# Tuning a minibinder against an Aspergillus DUF7587 protein

The target was a DUF7587 domain-containing protein from Aspergillus, possibly just one domain of the full protein. Its site was largely helical, mixing exposed tryptophans and valines with polar and charged side chains. An 85-residue minibinder faced it with its second and third helices.

Target sequence: MPSWESGRFVYRVESDHSRAQMIEDLGILSEGNQWVPFRPQDWRQRSDLQVELWVHLNWGNRRPTAFISTSSDREWAFHEAKRRRRAGETNVRVHMIDASRLGAYRSREGHKVTVMKLDTWLNVAKTYLPEYADFPCSENEYLFLHCIPEDLIVKTWWW

Starting binder: KKSITEKEYLKMLQEIKDNAEPEDKPFAKLILGDMKDYFKEEAKDGKLSREKMEDLMEVLKRNILRNGFHDLWKVIKESHDKYMN

Backbone model:
């Protein structure tokens, strides 16, 4: 049943061209190492979160962020992997990630790890900044903060 | 100057909006929203203290310059100085 299973499995397409890479014993680390709170407690923390989210979602910006994009759409992930291989990317793979196994993880830098649907991230932003109301949102996008722990990666397909 | 009134603050924000370079305007919209929210939360009796304004500017400077928006920071700093000095 999709609704009660929504967001349990998410998929990440990687290749040698990907900015964030799987690292043995650590998992997939966000390229940016700035601490960003997922439950901001004051205006400063909310601003830090909102700026980091804006930067991550703005495809023209090249700054590394603390977010790692995944998709709940398995078929999209497989088609994207095929596209990348046809475009000449090497070592293309799709990781299947069981988000239900995410516990009280902290990154190597001690940052609290979490995952939420992009819409949930944006709803938090909209509560304080209505300007996010028109921000682009993919139905299937889930963002991990800081890392995807290796223990959550239950299967990898190679293309 | 010890504080800024809401009327003055909104004028400052409008100047920043008007003076931002076209390429900075999407990010400026986010920053201006943050600044409006800050006033609502931190002002007392319709005024934002100089101390609170300095706290704001410190956070904005970090967030703006870290992301390479140097021209936007210049616009914000100049407008702030006009209204606070």
């Amino acid at each position: 049943m999709p609704s009660w299973e929504s967001g349990r499995f998410v998929y990440r397409v990687e290749s040698d061209h990907s900015r964030a890479q799987m690292i043995e014993d650590l998992g997939i680390l966000s390229e940016g190492n700035q601490w960003v709170p997922f439950r901001p407690q004051d205006w400063r923390q909310r601003s830090d979160l909102q700026v980091e989210l804006w930067v991550h979602l703005n495809w023209g910006n090249r700054r590394p962020t603390a977010f790692i994009s995944t998709s709940s759409d398995r078929e999209w992930a497989f088609h994207e992997a095929k596209r990348r291989r046809r475009a000449g990317e090497t070592n293309v793979r799709v990781h299947m990630i069981d988000a239900s196994r995410l516990g009280a993880y902290r990154s190597r830098e001690g940052h609290k790890v979490t995952v939420m649907k992009l819409d949930t991230w944006l709803n938090v932003a909209k509560t304080y900044l209505p300007e996010y109301a028109d921000f682009p949102c993919s139905e299937n996008e889930y963002l991990f903060l800081h890392c995807i722990p290796e223990d959550l990666i239950v299967k990898t397909w190679w293309w | 100057k010890k504080s800024i009134t809401e009327k003055e603050y909104l004028k400052m924000l409008q100047e920043i909006k008007d003076n931002a370079e076209p390429e900075d305007k999407p990010f400026a919209k986010l920053i201006l929203g943050d600044m409006k929210d800050y006033f609502k939360e931190e002002a007392k009796d319709g005024k934002l203290s100089r101390e609170k304004m300095e706290d704001l500017m410190e956070v904005l400077k970090r967030n703006i310059l870290r992301n390479g928006f140097h021209d936007l920071w210049k616009v914000i700093k100049e407008s702030h100085d006009k209204y606070m000095n």

Nothing here was measured: every structure and every effect on binding was predicted. Each mutant was built on the best design so far, called the reference, and compared with it.

## The aromatic and hydrophobic contacts

Introducing Phe27Tyr into the binder was predicted to lower its affinity sharply. Phe27, on helix 2, had rested against the target's Val51 and Trp54, and the mutant could not be placed on the target with confidence. Tyrosine adds only a hydroxyl, so a plausible reading is that this spot lacked the room or the hydrogen-bond partner for one.

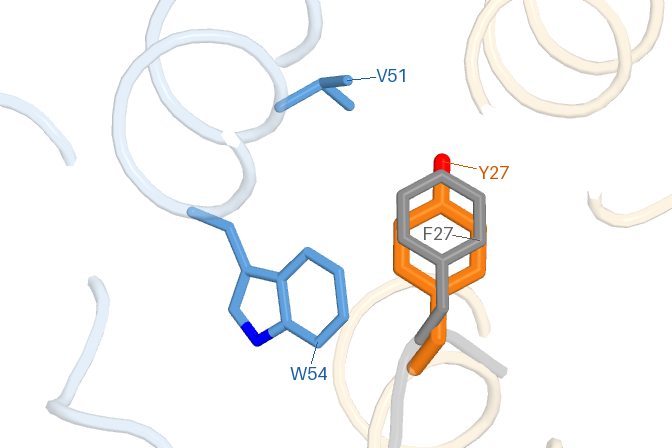
Phe27Tyr beside target Val51 and Trp54, with the old side chain in gray, the new one in orange and target residues in blue. Each close-up shows one of several predicted models, with close polar atoms joined by dashes; the text counts only contacts that most of the models share.

The predicted change in binding for Leu56Met was an increase. This helix 3 position touched the target's Trp43 both before and after, and the binder's Leu60 now reached that ring too. Methionine is unbranched and flexible, which may have let the surrounding side chains settle more closely around the tryptophan. The mutant became the reference.

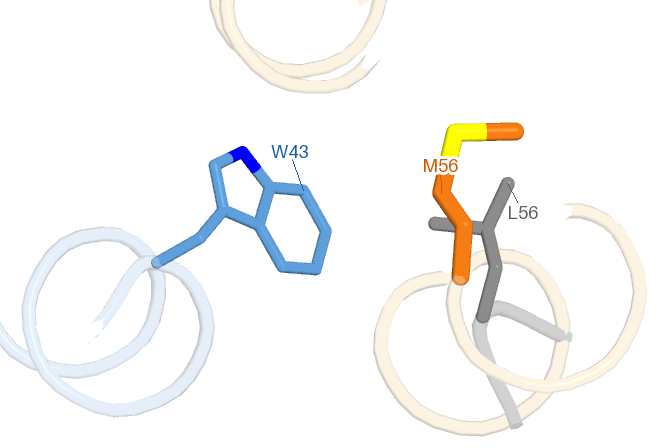
Leu56Met beside target Trp43.

## Around the target's Trp43, Arg46 and Asp48

Asp37Glu + Arg62Lys was probably indistinguishable from the reference in modelled binding. On helix 2, Asp37 had only grazed the target's Trp43 and Arg46, whereas the longer glutamate lay against its Tyr128. On helix 3, lysine did what arginine had done, forming a salt bridge with the target's Asp48 while sitting near the like charge of its Arg44. Neither replacement was kept.

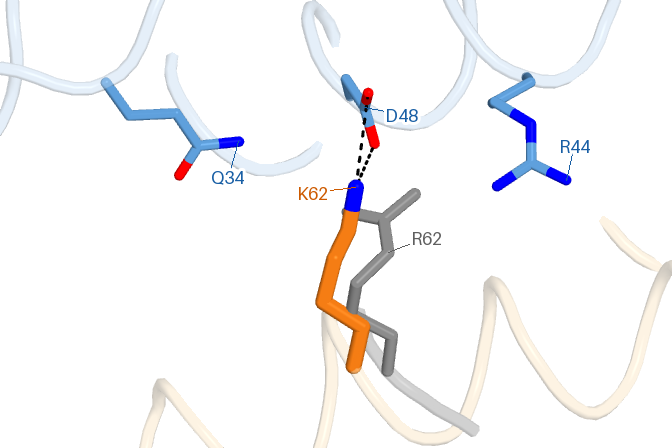
Arg62Lys with target Gln34, Arg44 and Asp48.

Introducing Leu60Trp + Arg62Lys cut the predicted affinity heavily. The binder's new tryptophan touched the target's Val51 as well as Trp43, and Lys62 kept the bridge to Asp48, but the binder's Asp34 lost its backbone hydrogen bond with Trp43. Since lysine had been tolerated in the previous pair, crowding by the large ring is the likelier cause, although it was never tested alone.

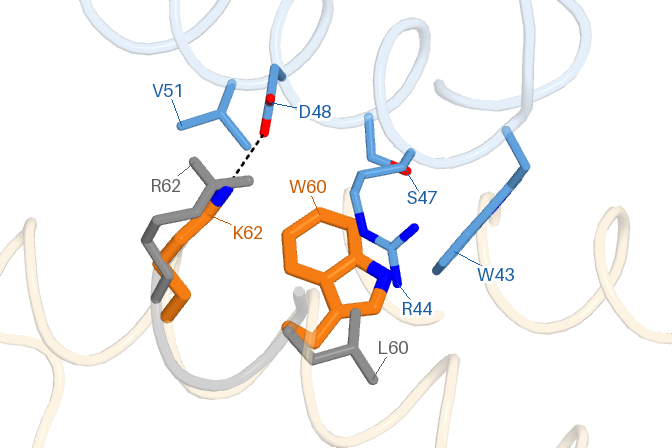
Leu60Trp + Arg62Lys among target Trp43, Arg44, Ser47, Asp48 and Val51.

For Glu41Arg + Leu60Phe, the computed change in binding was a large decrease. Glu41, on helix 2, had formed a salt bridge with the target's Arg46, and Leu60 had leaned on its Trp43. The mutant had no reliable bound arrangement. Charge repulsion at position 41 and extra bulk at position 60 could each have contributed.

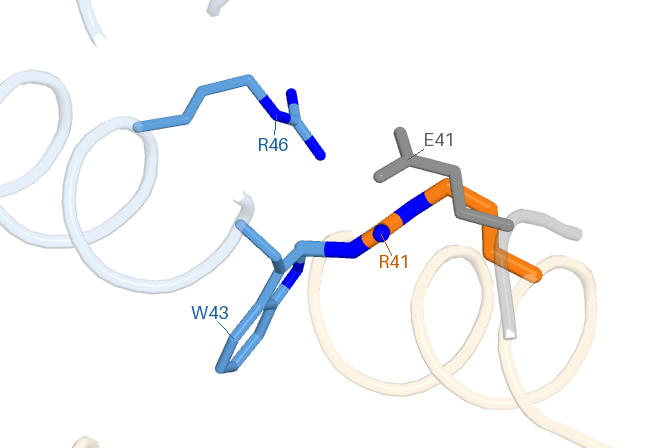
Glu41Arg near target Trp43 and Arg46.

## The target's helix from Ser47 to Trp54

Leu30Trp was predicted to bind more loosely than the reference. Leu30, on helix 2, had nestled among the target's Gln50, Val51, Trp54 and Tyr132. Tryptophan kept Gln50 and Trp54 and reached Thr127, but gave up Val51 and Tyr132. The broad, flat ring apparently could not follow the surface as leucine had.

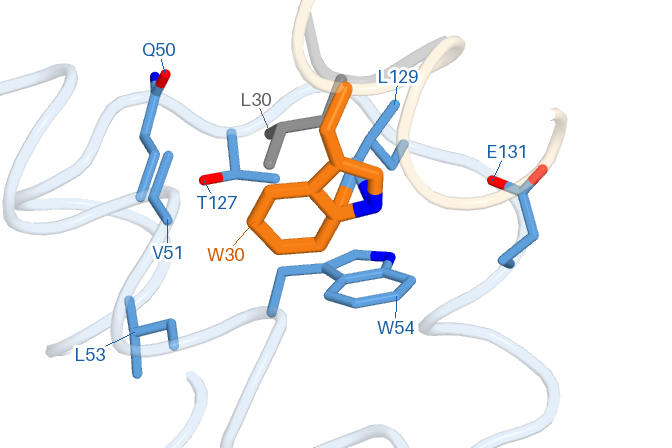
Leu30Trp with target residues including Gln50, Val51, Trp54 and Thr127.

Introducing Asn63His raised the binder's predicted affinity. Asn63, on helix 3, had hydrogen-bonded to the target's Ser47 and Asp48 and touched its Val51. Histidine preserved all of this and also laid its ring against Ser47 and Asp48, so it seems to have improved the fit without sacrificing polar bonds. Elsewhere, the binder's Lys29 met the target's Pro130, and its Arg66 met the target's Arg63. This mutant became the reference.

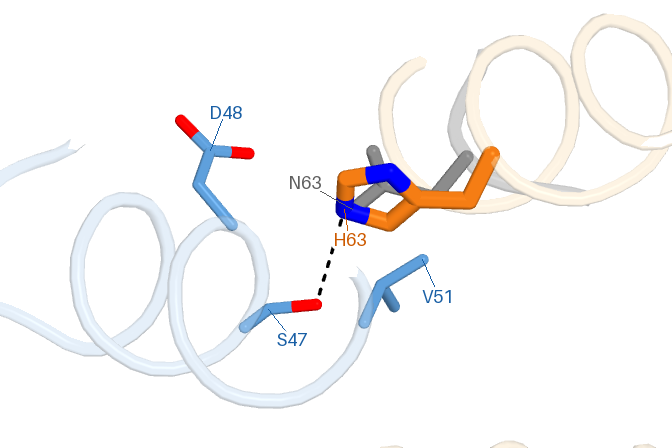
Asn63His with target Ser47, Asp48 and Val51.

The modelled effect of Leu30Ala on binding was a steep decrease. Where leucine had covered the target's Gln50, Val51 and Trp54, alanine only brushed Trp54 and Tyr128, and the binder's Lys29 lost Pro130. A lone methyl group probably left too much of this hydrophobic patch unfilled.

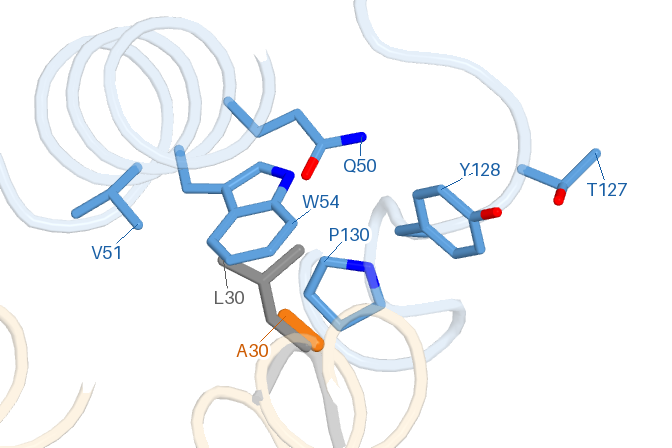
Leu30Ala with target residues including Gln50, Val51, Trp54 and Tyr128.

## The binder's cradle for Trp43

Met56Phe + Val59Ser came out far looser than the reference in the prediction. Both helix 3 residues had lain against the target's Trp43, with Val59 also touching its Arg44, and the mutant gave no trustworthy complex. One replacement stiffened and enlarged a flexible side chain, while the other made a hydrophobic one small and polar. Either might have spoiled the fit.

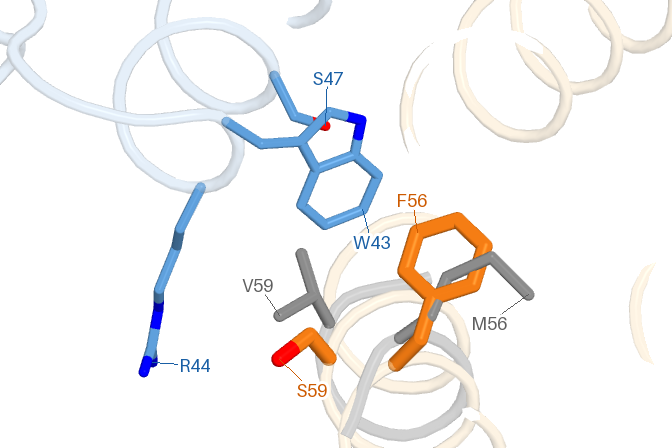
Met56Phe + Val59Ser, laid onto the earlier design's pose, with target Trp43, Arg44 and Ser47.

Introducing Tyr38Glu + Val59Ala was also expected to lower affinity greatly. Tyr38 on helix 2 and Val59 on helix 3 had both touched the target's Trp43, and again the binding position became uncertain. Trading an aromatic ring for a charge while trimming valine would strip hydrophobic cover from the tryptophan, though the two effects could not be separated.

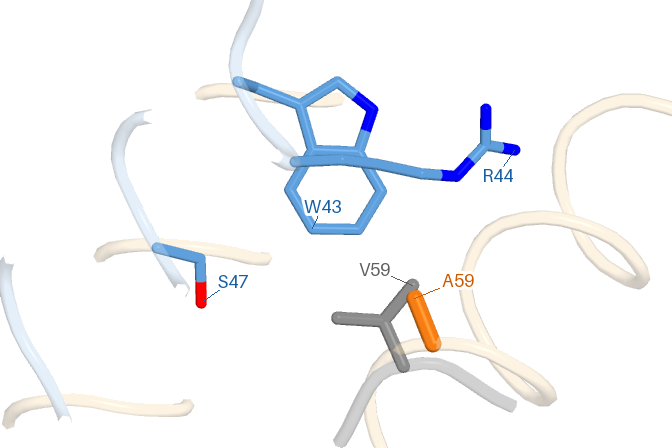
Val59Ala near target Trp43, Arg44 and Ser47.

## On either side of the target's Val51

For Leu30Tyr, the predicted change in binding was a large decrease. Tyrosine still touched the target's Trp54, reached Pro130 and hydrogen-bonded to the backbone of Tyr128. However, it left Gln50 and Val51, and the binder's Lys29 lost Pro130. Like tryptophan and alanine at this position, it failed to hold Val51, suggesting that leucine's fit mattered more than a new hydrogen bond.

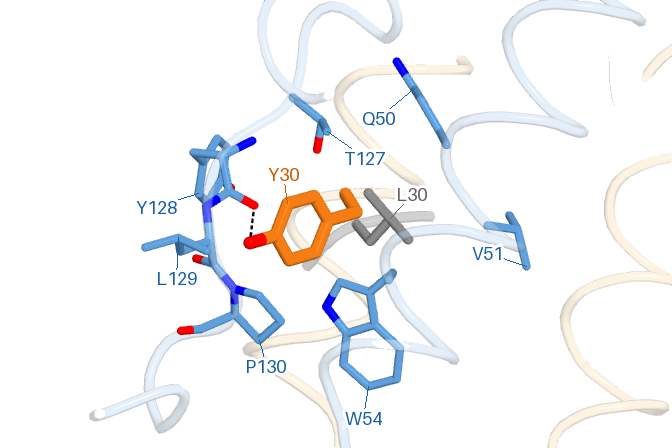
Leu30Tyr with target residues including Gln50, Val51, Trp54, Tyr128 and Pro130.

His63Met was modelled as a looser binder than the reference. Methionine stayed against the target's Ser47 and Val51 but could not replace histidine's hydrogen bonds to Ser47 and Asp48. The Lys29 and Arg66 contacts that had arrived with histidine also disappeared. Filling the space was apparently not enough beside these polar partners.

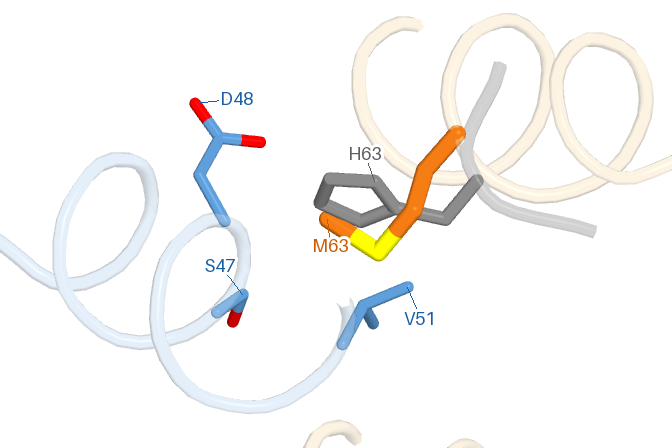
His63Met with target Ser47, Asp48 and Val51.

## Along helix 3 and into the loop

Introducing Arg62Met + Ile64Leu left the predicted affinity about where it was. Methionine scarcely reached the target's Arg44 and Asp48, removing both the repulsion from the first and the salt bridge with the second. Those effects may have cancelled. Binder position 64 made no lasting contact with either side chain, and the reference stayed as it was.

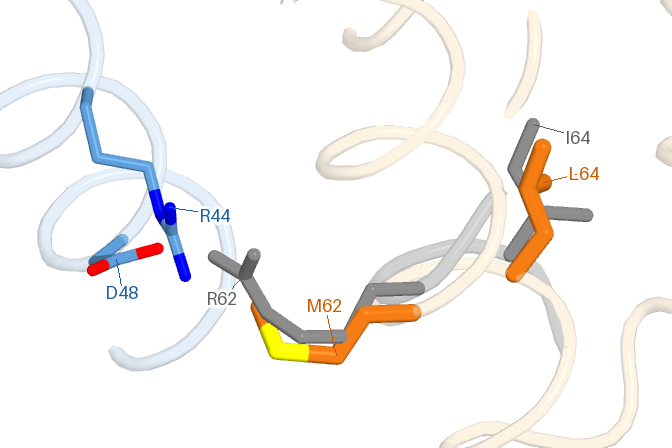
Arg62Met + Ile64Leu with target Arg44 and Asp48.

The computed binding of Leu60Val + Asn67Glu showed essentially no change. The shorter valine largely withdrew from the target's Trp43. Meanwhile, glutamate turned Asn67's hydrogen bond with the target's Arg63 into a salt bridge and added contact with its Val51 and Val55. A gain may have offset a loss, or both may have been minor. The pair was not carried forward.

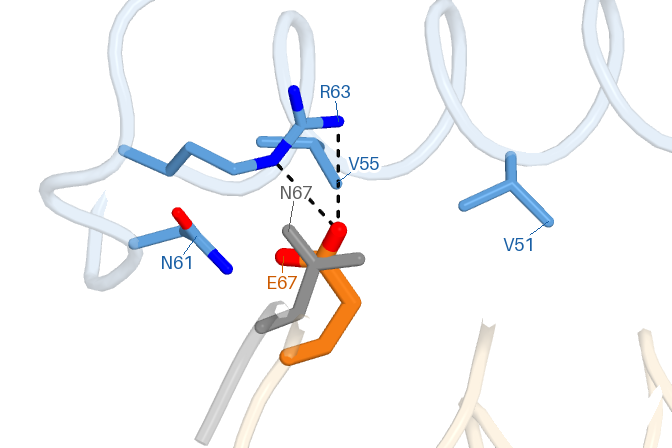
Asn67Glu with target Val51, Val55, Asn61 and Arg63.

Phe69Val was probably on a par with the reference in predicted binding. Phe69, in the loop after helix 3, had touched the target's Trp54 and Trp59, and valine kept only Trp59. The binder's Phe27 picked up Trp59, while Leu30 lost Gln50 and Arg66 lost the target's Arg63. This edge seemed able to rearrange around a smaller hydrophobic residue, but Phe69 stayed.

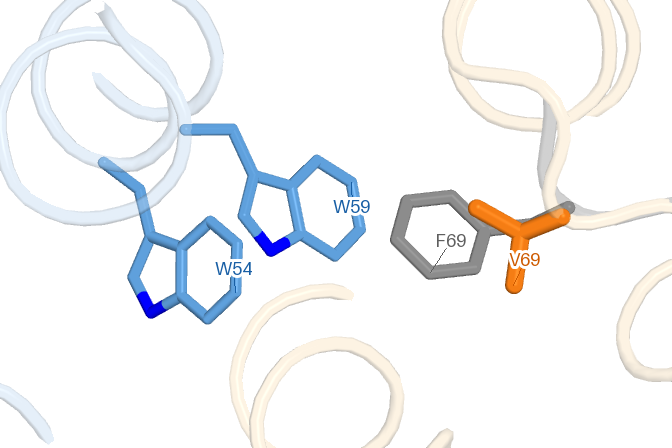
Phe69Val beside target Trp54 and Trp59.

## Where both helices meet the target's Ser47 and Gln50

Introducing Leu30Ile + His63Arg lowered the predicted affinity drastically. Leu30 had covered the target's Gln50, Val51 and Trp54, and His63 had bonded to its Ser47 and Asp48. No dependable bound structure emerged for the mutant. Isoleucine branches closer to the backbone than leucine, and arginine is much longer than histidine, so either could have disturbed the fit.

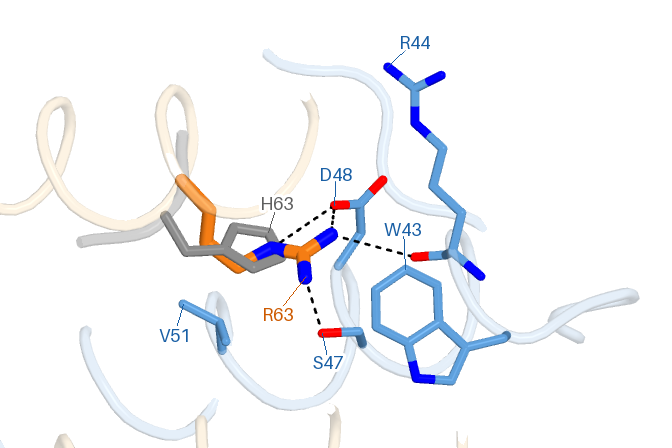
His63Arg among target Trp43, Arg44, Ser47, Asp48 and Val51.

For Asp34Gln + Arg62Tyr, the predicted change in binding was an increase. On helix 2, glutamine kept aspartate's contacts and hydrogen bonds with the target's Trp43 and Ser47, and added bonds to the Ser47 backbone and to Gln50. Its longer amide can donate hydrogen bonds as well as accept them, which probably suited these neighbors.

On helix 3, tyrosine gave up the salt bridge with the target's Asp48, escaped the repulsion from its Arg44, and hydrogen-bonded to the target's own Gln34. Neither replacement was tested alone, so the credit belongs to the pair, which became the new reference.

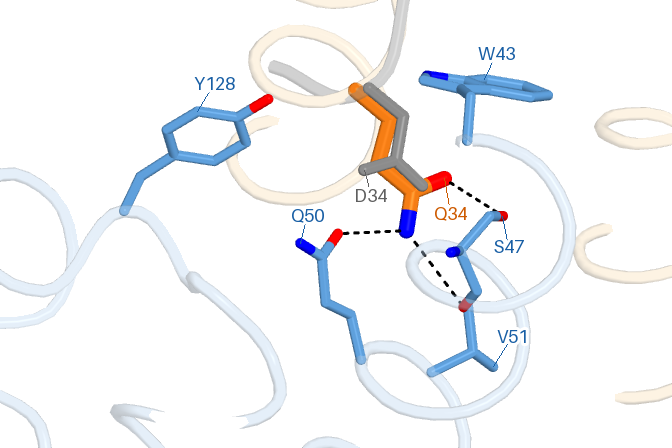
Asp34Gln with target Trp43, Ser47, Gln50, Val51 and Tyr128.

## The margin of helix 3

Asp55Glu was probably no different from the reference in modelled binding. Neither acidic side chain made steady contact with the target, so a neutral result was unsurprising. The binder's His63 lost its snug contact with Ser47 at no evident cost. The replacement was not kept.

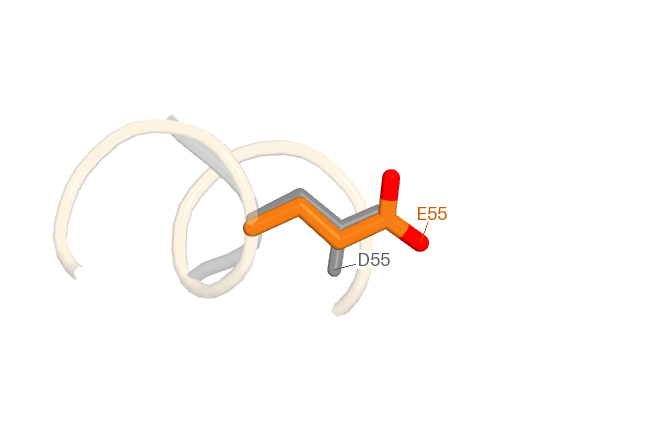
Asp55Glu, with no target residue close enough to be drawn.

## The resulting design

The best design carried Asp34Gln + Leu56Met + Arg62Tyr + Asn63His. It was predicted to bind far better than the starting binder, with a confidently modelled interface.

Final binder: KKSITEKEYLKMLQEIKDNAEPEDKPFAKLILGQMKDYFKEEAKDGKLSREKMEDMMEVLKYHILRNGFHDLWKVIKESHDKYMN

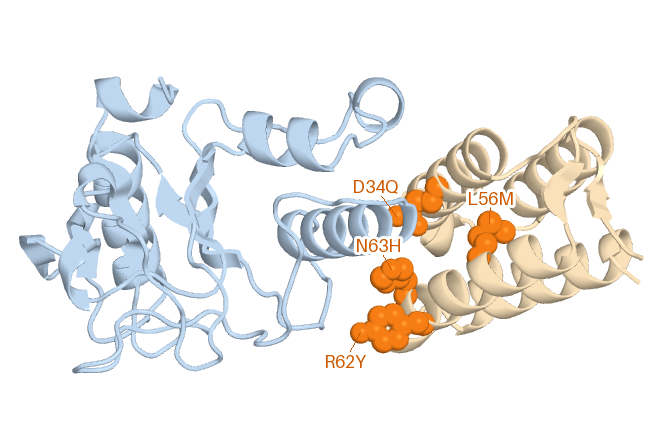
The final complex, with the target in pale blue, the binder in pale orange and side chains that differ from the start as orange spheres.

## What this target wants

The predictions favored a close hydrophobic fit around the target's Trp43, supplied by the binder's Tyr38, Met56, Val59 and Leu60. Flexible methionine beat leucine at position 56. Mutants with aromatic rings at 56 or 60, or smaller residues at 59, fared badly, though each carried a second replacement.

At the target's Val51 and Trp54, they favored the binder's Phe27 and Leu30. Tyrosine at 27 was costly, as were both aromatic residues and alanine at 30.

Between these patches, the target's Ser47, Asp48 and Gln50 were best served by side chains that combined packing with hydrogen bonding: histidine at binder position 63, and glutamine at 34, introduced together with tyrosine at 62. The binder's Glu41 complemented the target's Arg46, while positions 37, 55, 62, 64, 67 and 69 appeared more forgiving.

Overall, the predictions favored modest changes that extended existing contacts. They argued against extra bulk or gaps in the hydrophobic patches, and against losing the hydrogen bonds to Ser47 and Asp48.